Engineer: A methionine on one of the target's helices sits amid several binder side chains. The target is a putative YlxM/p13-like helix-turn-helix protein from Selenomonas, possibly one domain of it, and the binder is a nanobody, numbered sequentially along its chain.

Target: MNQKSKDARSQLKRATRREFERLVYEAMLTPMQEHIIRLHIVKDVSVPIIAMRMALSETTVRNNLAAIYDKVAKI

Starting nanobody: QVQLQESGGGLVQAGGSLRLSCAASGRTISNYIVGWFRQAPGKEREFVATIFPGDGSTYYTDSVKGRFTISRDNAKNTVYLQMNSLKPDDTAVYYCAAIDEALLYSLVRDDPVYWGQGTQVTVSS

Predicted complex (target, then binder):
């Protein structure tokens, strides 16, 4: 994960509720990406458990997290 | 409170089969999402398979598709993992995990995940 994406992850983790909602709105996430990021950042759910809950591979979850962070970094 | 106990692990030659059981106590798990995970030495725990309540739909990670089958027996409060055509790469400690489906819409951070203690599966070449 590049530095801009690491910064985006940190920004989401430290965000207030209002800031998080703004970032998610502006990032133009797919519905699946929005579900993943809310589980991972807001509810602190690990990648393997997200995979279980959403019937996705762990690779798919990780790839979507990377895509989410890239989208947030481009705001 | 749900308690989970895995059993059925052991030593088996490549190409062989094992059936793992995840027996629940404390509460019925008929409305829980139940999954199997595995952890090989020196690796992180990885997701293997899940079974959903209701219609009993299932999902498998690619490396086990066609070889492993997850199933549920609500009368026995037990979930199974039938493992066929075992390969040395399947060697791991296998854990079951359960999440109450009713909590999927909860606002509570870090929803409880109930874990068993694990059962060892060793596949020799």

Analyst: That is Met52. The binder's Ile33, Phe37, Phe47 and Ile99 pack against it, while CDR2 covers the target's Ala55–Ser57 loop and CDR3 reaches Lys43. All structures and outcomes here are predictions, so real binding may differ.

Engineer: What is the binding consequence of the first step, A98S/I99V in CDR3?

Analyst: Reduced binding is predicted. Ala98 grazes the target's Met52, and Ile99 packs against Met52 and Arg53. The variant has no reliable placement, so contacts cannot tell which mutation is responsible.

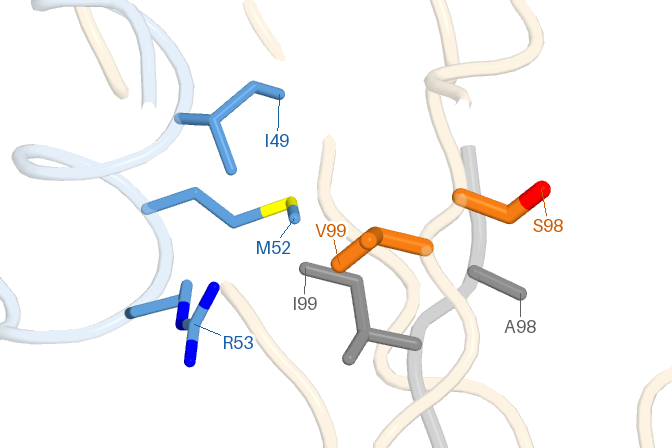
I99V and A98S near the target's Ile49, Met52 and Arg53, with old side chains gray, new ones orange and target residues blue. Here and below, any dashes link polar atoms that lie close in one sampled model; a bond that most other predictions lack is treated as absent in the text.

Engineer: Would Y59F/I99V outcompete the starting design?

Analyst: Plausibly yes, by prediction, and it becomes the running best. In CDR2, Phe59 keeps tyrosine's packing on the target's Ala55, Leu56 and Ser57, without the hydrogen bond to Ser57's backbone. Val99 retains Met52 but releases Arg53, and the binder's Thr50 gains a hydrogen bond to Met52's backbone. The hydroxyl seems dispensable, though neither mutation earns sole credit.

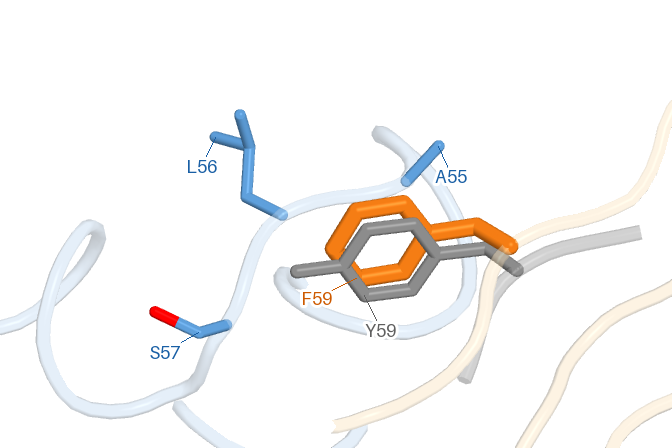
Y59F beside the target's Ala55, Leu56 and Ser57.

Engineer: Should G35S/F59L/S106T/R109K be considered a gain-of-binding variant?

Analyst: No, a large loss is predicted. It alters Gly35 beside the target's Met52, Phe59 on the loop, and two CDR3 contacts with Lys43. With no dependable pose, the causes cannot be separated.

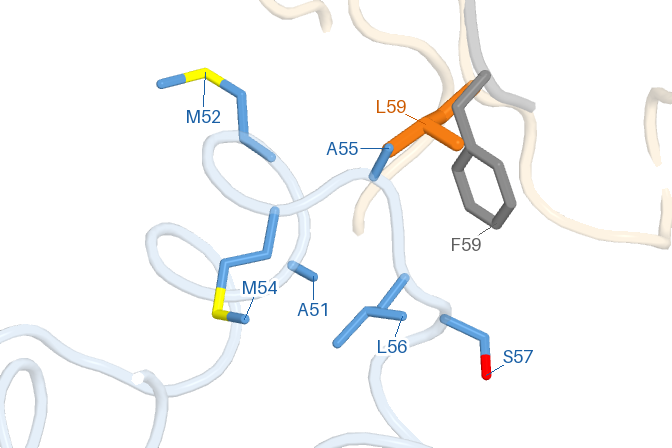
F59L overlaid on the earlier pose, near the target's Ala55, Leu56 and Ser57.

Engineer: Does S106R bind more tightly than the running best?

Analyst: No, less tightly in the prediction. Ser106's backbone hydrogen-bonds to the target's Lys43. Arg106 makes no lasting contact, and the binder's Val108 loses its Lys43 bond too. A positive charge near that lysine may unsettle CDR3.

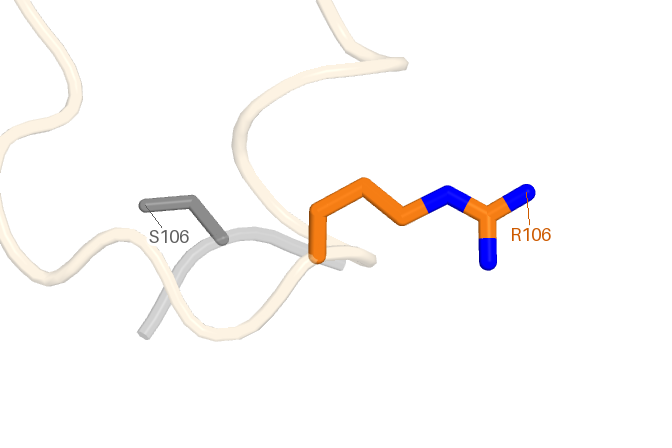
S106R with the old binder overlaid on the new pose, and no target residue close enough to draw.

Engineer: What does F59Y/V99G do to binding?

Analyst: It is expected to reduce it sharply, and no credible pose emerges. Tyrosine covers the target's loop in the starting design, so suspicion leans toward Gly99, which removes a side chain from Met52 and adds flexibility. That is only an inference.

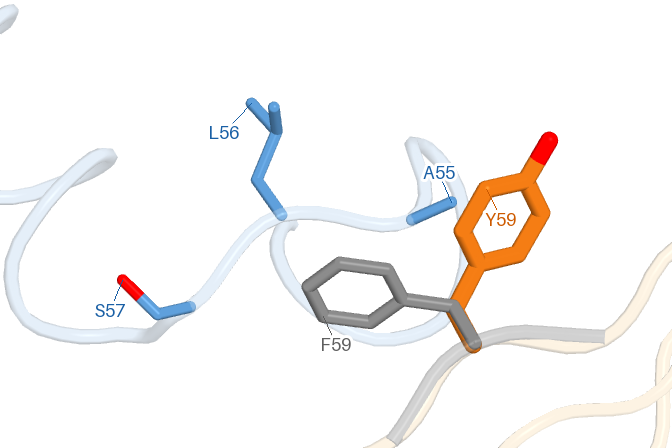
F59Y overlaid on the earlier pose, beside the target's Ala55, Leu56 and Ser57.

Engineer: Would F52R, in CDR2, outcompete the running best?

Analyst: Yes, it is predicted to, and it carries forward. The binder's Phe52 packs against the target's Arg53 and Ala55. Arg52 instead hydrogen-bonds to Arg53's backbone, while Thr50 takes up packing on Ala55. A long hydrogen-bond donor apparently suits this spot, even beside another arginine.

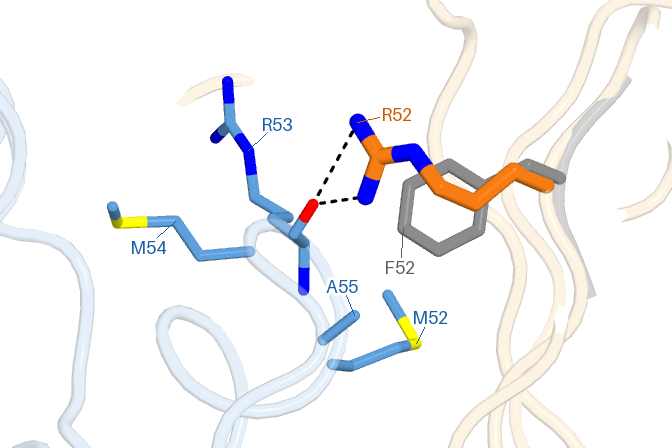
F52R beside the target's Met52, Arg53, Met54 and Ala55.

Engineer: Is G35D/A97D/S106I/R109K a gain-of-binding variant?

Analyst: No, modelled binding falls steeply, without a trustworthy pose. Gly35 and Ala97 lie at the edge of the target's Met52, where two carboxylates could be costly to bury. Ser106 and Arg109 also change near Lys43, so blame stays open.

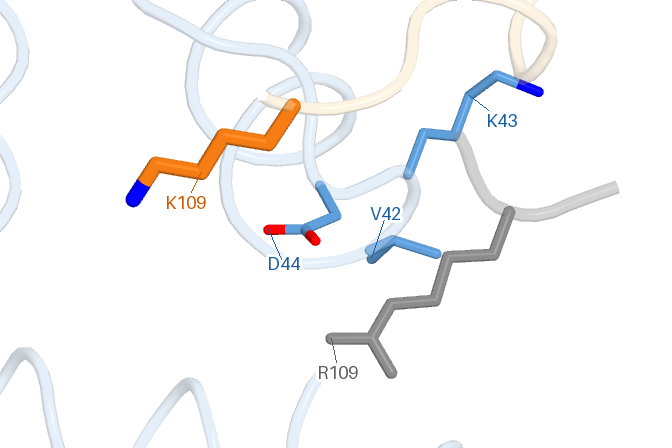
R109K overlaid on the earlier pose, near the target's Val42, Lys43 and Asp44.

Engineer: Does L104H/L107P, in CDR3, bind more tightly?

Analyst: Yes, in the prediction, making it the running best. Leu104 only packs on the target's Arg53, whereas His104 packs against and hydrogen-bonds to both Arg53 and His35. Pro107 brushes Lys43, where leucine had no steady contact. Histidine's polar ring and proline's stiffness could each contribute.

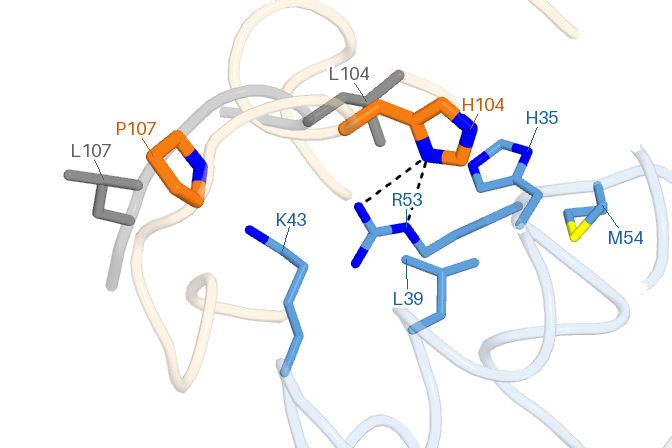
L104H and L107P near the target's His35, Leu39, Lys43 and Arg53.

Engineer: What is the consequence of F59V alone?

Analyst: Greatly reduced binding is predicted. Phe59 spans the target's Ala55, Leu56 and Ser57, and with valine the binder has no convincing placement. A short, branched side chain probably cannot cover that loop.

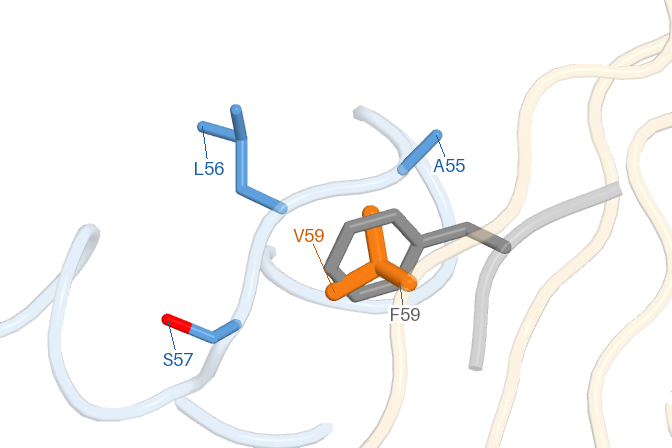
F59V beside the target's Ala55, Leu56 and Ser57.

Engineer: Would R109I outcompete the running best?

Analyst: Plausibly not; they look evenly matched in the prediction, so Arg109 stays. Its packing on the target's Lys43 gives way to a backbone hydrogen bond from Ile109. The binder's Asp100 and Glu101 gain backbone bonds to Arg53 and Leu103 meets Leu39, but Asp111 loses its Arg53 salt bridge. These trades may cancel.

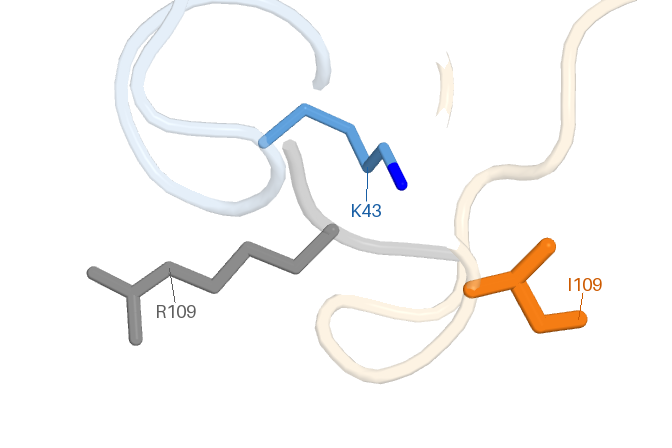
R109I near the target's Lys43, with the old binder overlaid on the new pose.

Engineer: Should G35R/Y105W count as gaining binding?

Analyst: No, it is predicted to lose heavily, with no reliable pose. Arginine at CDR1's position 35 may crowd the target's Met52. Tyr105 has no stable target contact, but tryptophan's bulk could still disturb CDR3.

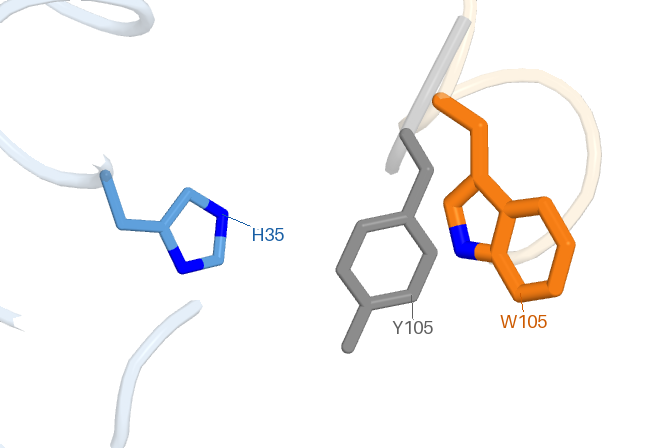
Y105W overlaid on the earlier pose, near the target's His35.

Engineer: Does I29L/Y105D/S106D/R109I bind more tightly?

Analyst: Yes, tighter binding is expected, and all four carry forward. Positions 29 and 105 make no steady contact before or after. Asp106 keeps the backbone bond to the target's Lys43, and Ile109 adds one. Asp100, Glu101 and Leu103 engage Arg53, while Asp111 again loses that salt bridge. Since R109I alone is neutral, the other mutations seem to matter. Added negative charge may suit this basic patch, though the contacts don't establish that.

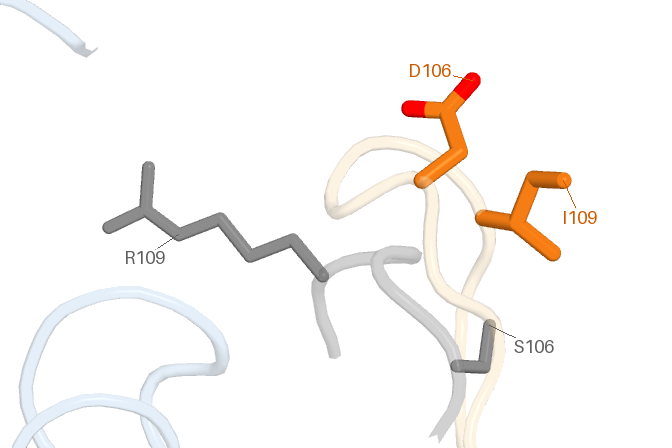
R109I and S106D with the old binder overlaid on the new pose, and no target residue close enough to draw.

Engineer: How does T50P/V99I/D106N/I109V affect binding?

Analyst: Predicted binding drops markedly. Pro50 still packs on the target's Met52 and Ala55 but loses threonine's hydrogen bond to the Met52 backbone. Ile99 and Asn106 preserve their predecessors' contacts, while Val109 only skims Lys43. The binder's Ala97 gains Met52 packing and Pro107 leaves Val42. The lost hydrogen bonds and charge are all candidate causes.

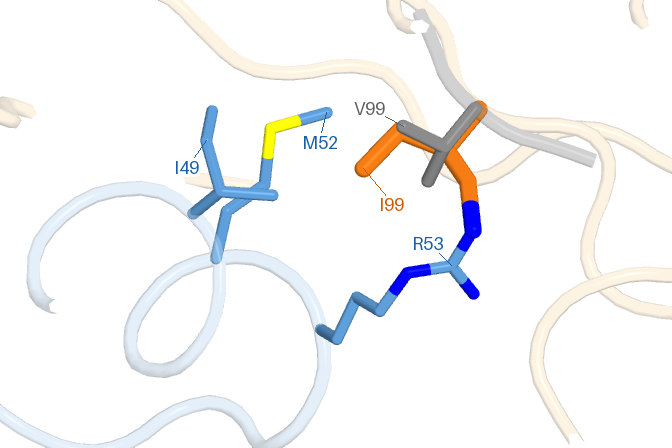
V99I beside the target's Ile49, Met52 and Arg53.

Engineer: Would T50D/D106N/P107E/D111N outcompete the running best?

Analyst: No, it is predicted to lose badly and has no dependable pose. Asp50 would put a charge against the target's Met52, Asn111 cannot keep the Lys43 salt bridge, and Glu107 replaces the proline on Val42. Asn106 also removes a charge, so no single mutation stands out.

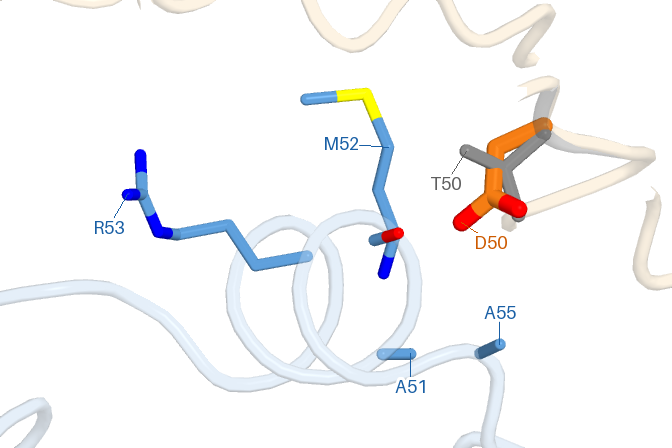
T50D overlaid on the earlier pose, near the target's Ala51, Met52, Arg53 and Ala55.

Engineer: Is V34G/E101D/L103W/D106Y a gain-of-binding variant?

Analyst: No, the computed loss is large, and the pose is uncertain. Gly34 may loosen the binder's fold near the target's Met52. The other mutations alter CDR3 residues touching Arg53, Leu39 and Lys43, where two big aromatics might not fit.

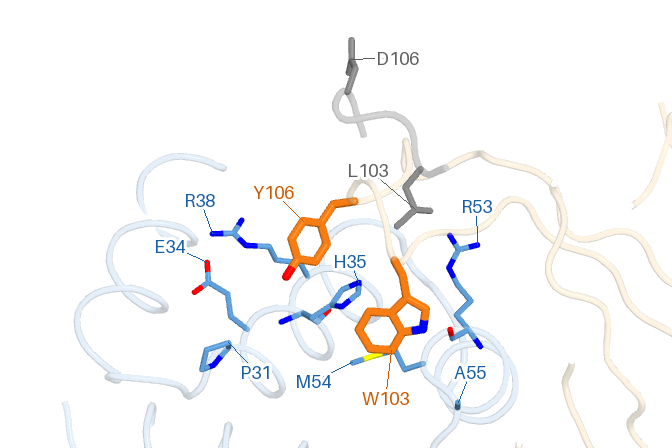
D106Y and L103W overlaid on the earlier pose, near the target's Glu34, His35, Arg38 and Arg53.

Engineer: Does F59L by itself bind more tightly?

Analyst: No, far less tightly in the prediction. Leu59 still reaches the target's Ala55 and Leu56 but misses Ser57, and the binder's Phe47 loses Ala51. Together with F59V, this suggests the loop needs an aromatic ring's breadth.

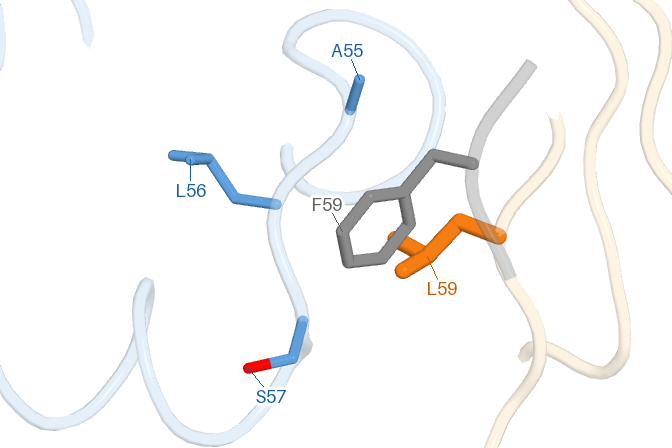
F59L beside the target's Ala55, Leu56 and Ser57.

Engineer: Which design is best overall?

Analyst: The one from step 12, carrying I29L/F52R/Y59F/I99V/L104H/Y105D/S106D/L107P/R109I. It is predicted to bind far better than the start, with a confidently modelled interface.

Final nanobody: QVQLQESGGGLVQAGGSLRLSCAASGRTLSNYIVGWFRQAPGKEREFVATIRPGDGSTFYTDSVKGRFTISRDNAKNTVYLQMNSLKPDDTAVYYCAAVDEALHDDPVIDDPVYWGQGTQVTVSS

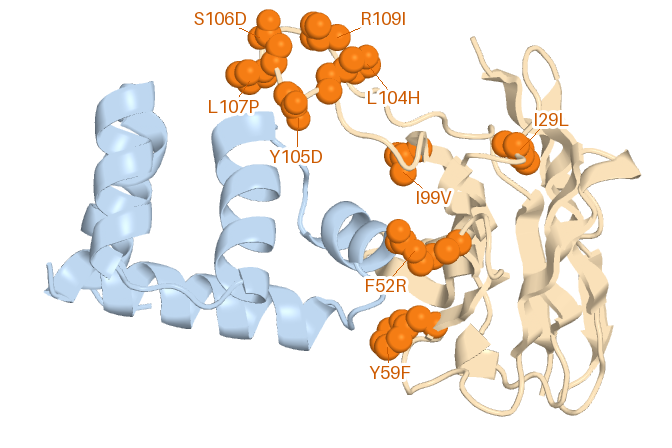
The whole final complex, with the target pale blue, the binder pale orange and side chains that differ from the start as orange spheres.

Engineer: What does this target want from a binder?

Analyst: The predictions favor a hydrophobic cradle around the target's Ile49 and Met52, built from the binder's Ile33, Phe37, Phe47, Val99, Val113 and Trp115. They favor an aromatic ring at 59 over the target's loop, and hydrogen-bonding side chains, Thr50 and Arg52, against the backbone of Met52 and Arg53.

In CDR3, they favor an acidic loop whose backbone meets the target's Arg53 through Asp100 and Glu101, and Lys43 through His104, Asp106 and Ile109. Asp111 adds a salt bridge to Lys43, while Leu103 and Pro107 pack on Leu39 and Val42.

Avoid valine or leucine at 59 and arginine at 106. Replacing Gly35 or Thr50, or putting glycine at 99, also looks risky, though that evidence comes only from combined mutations.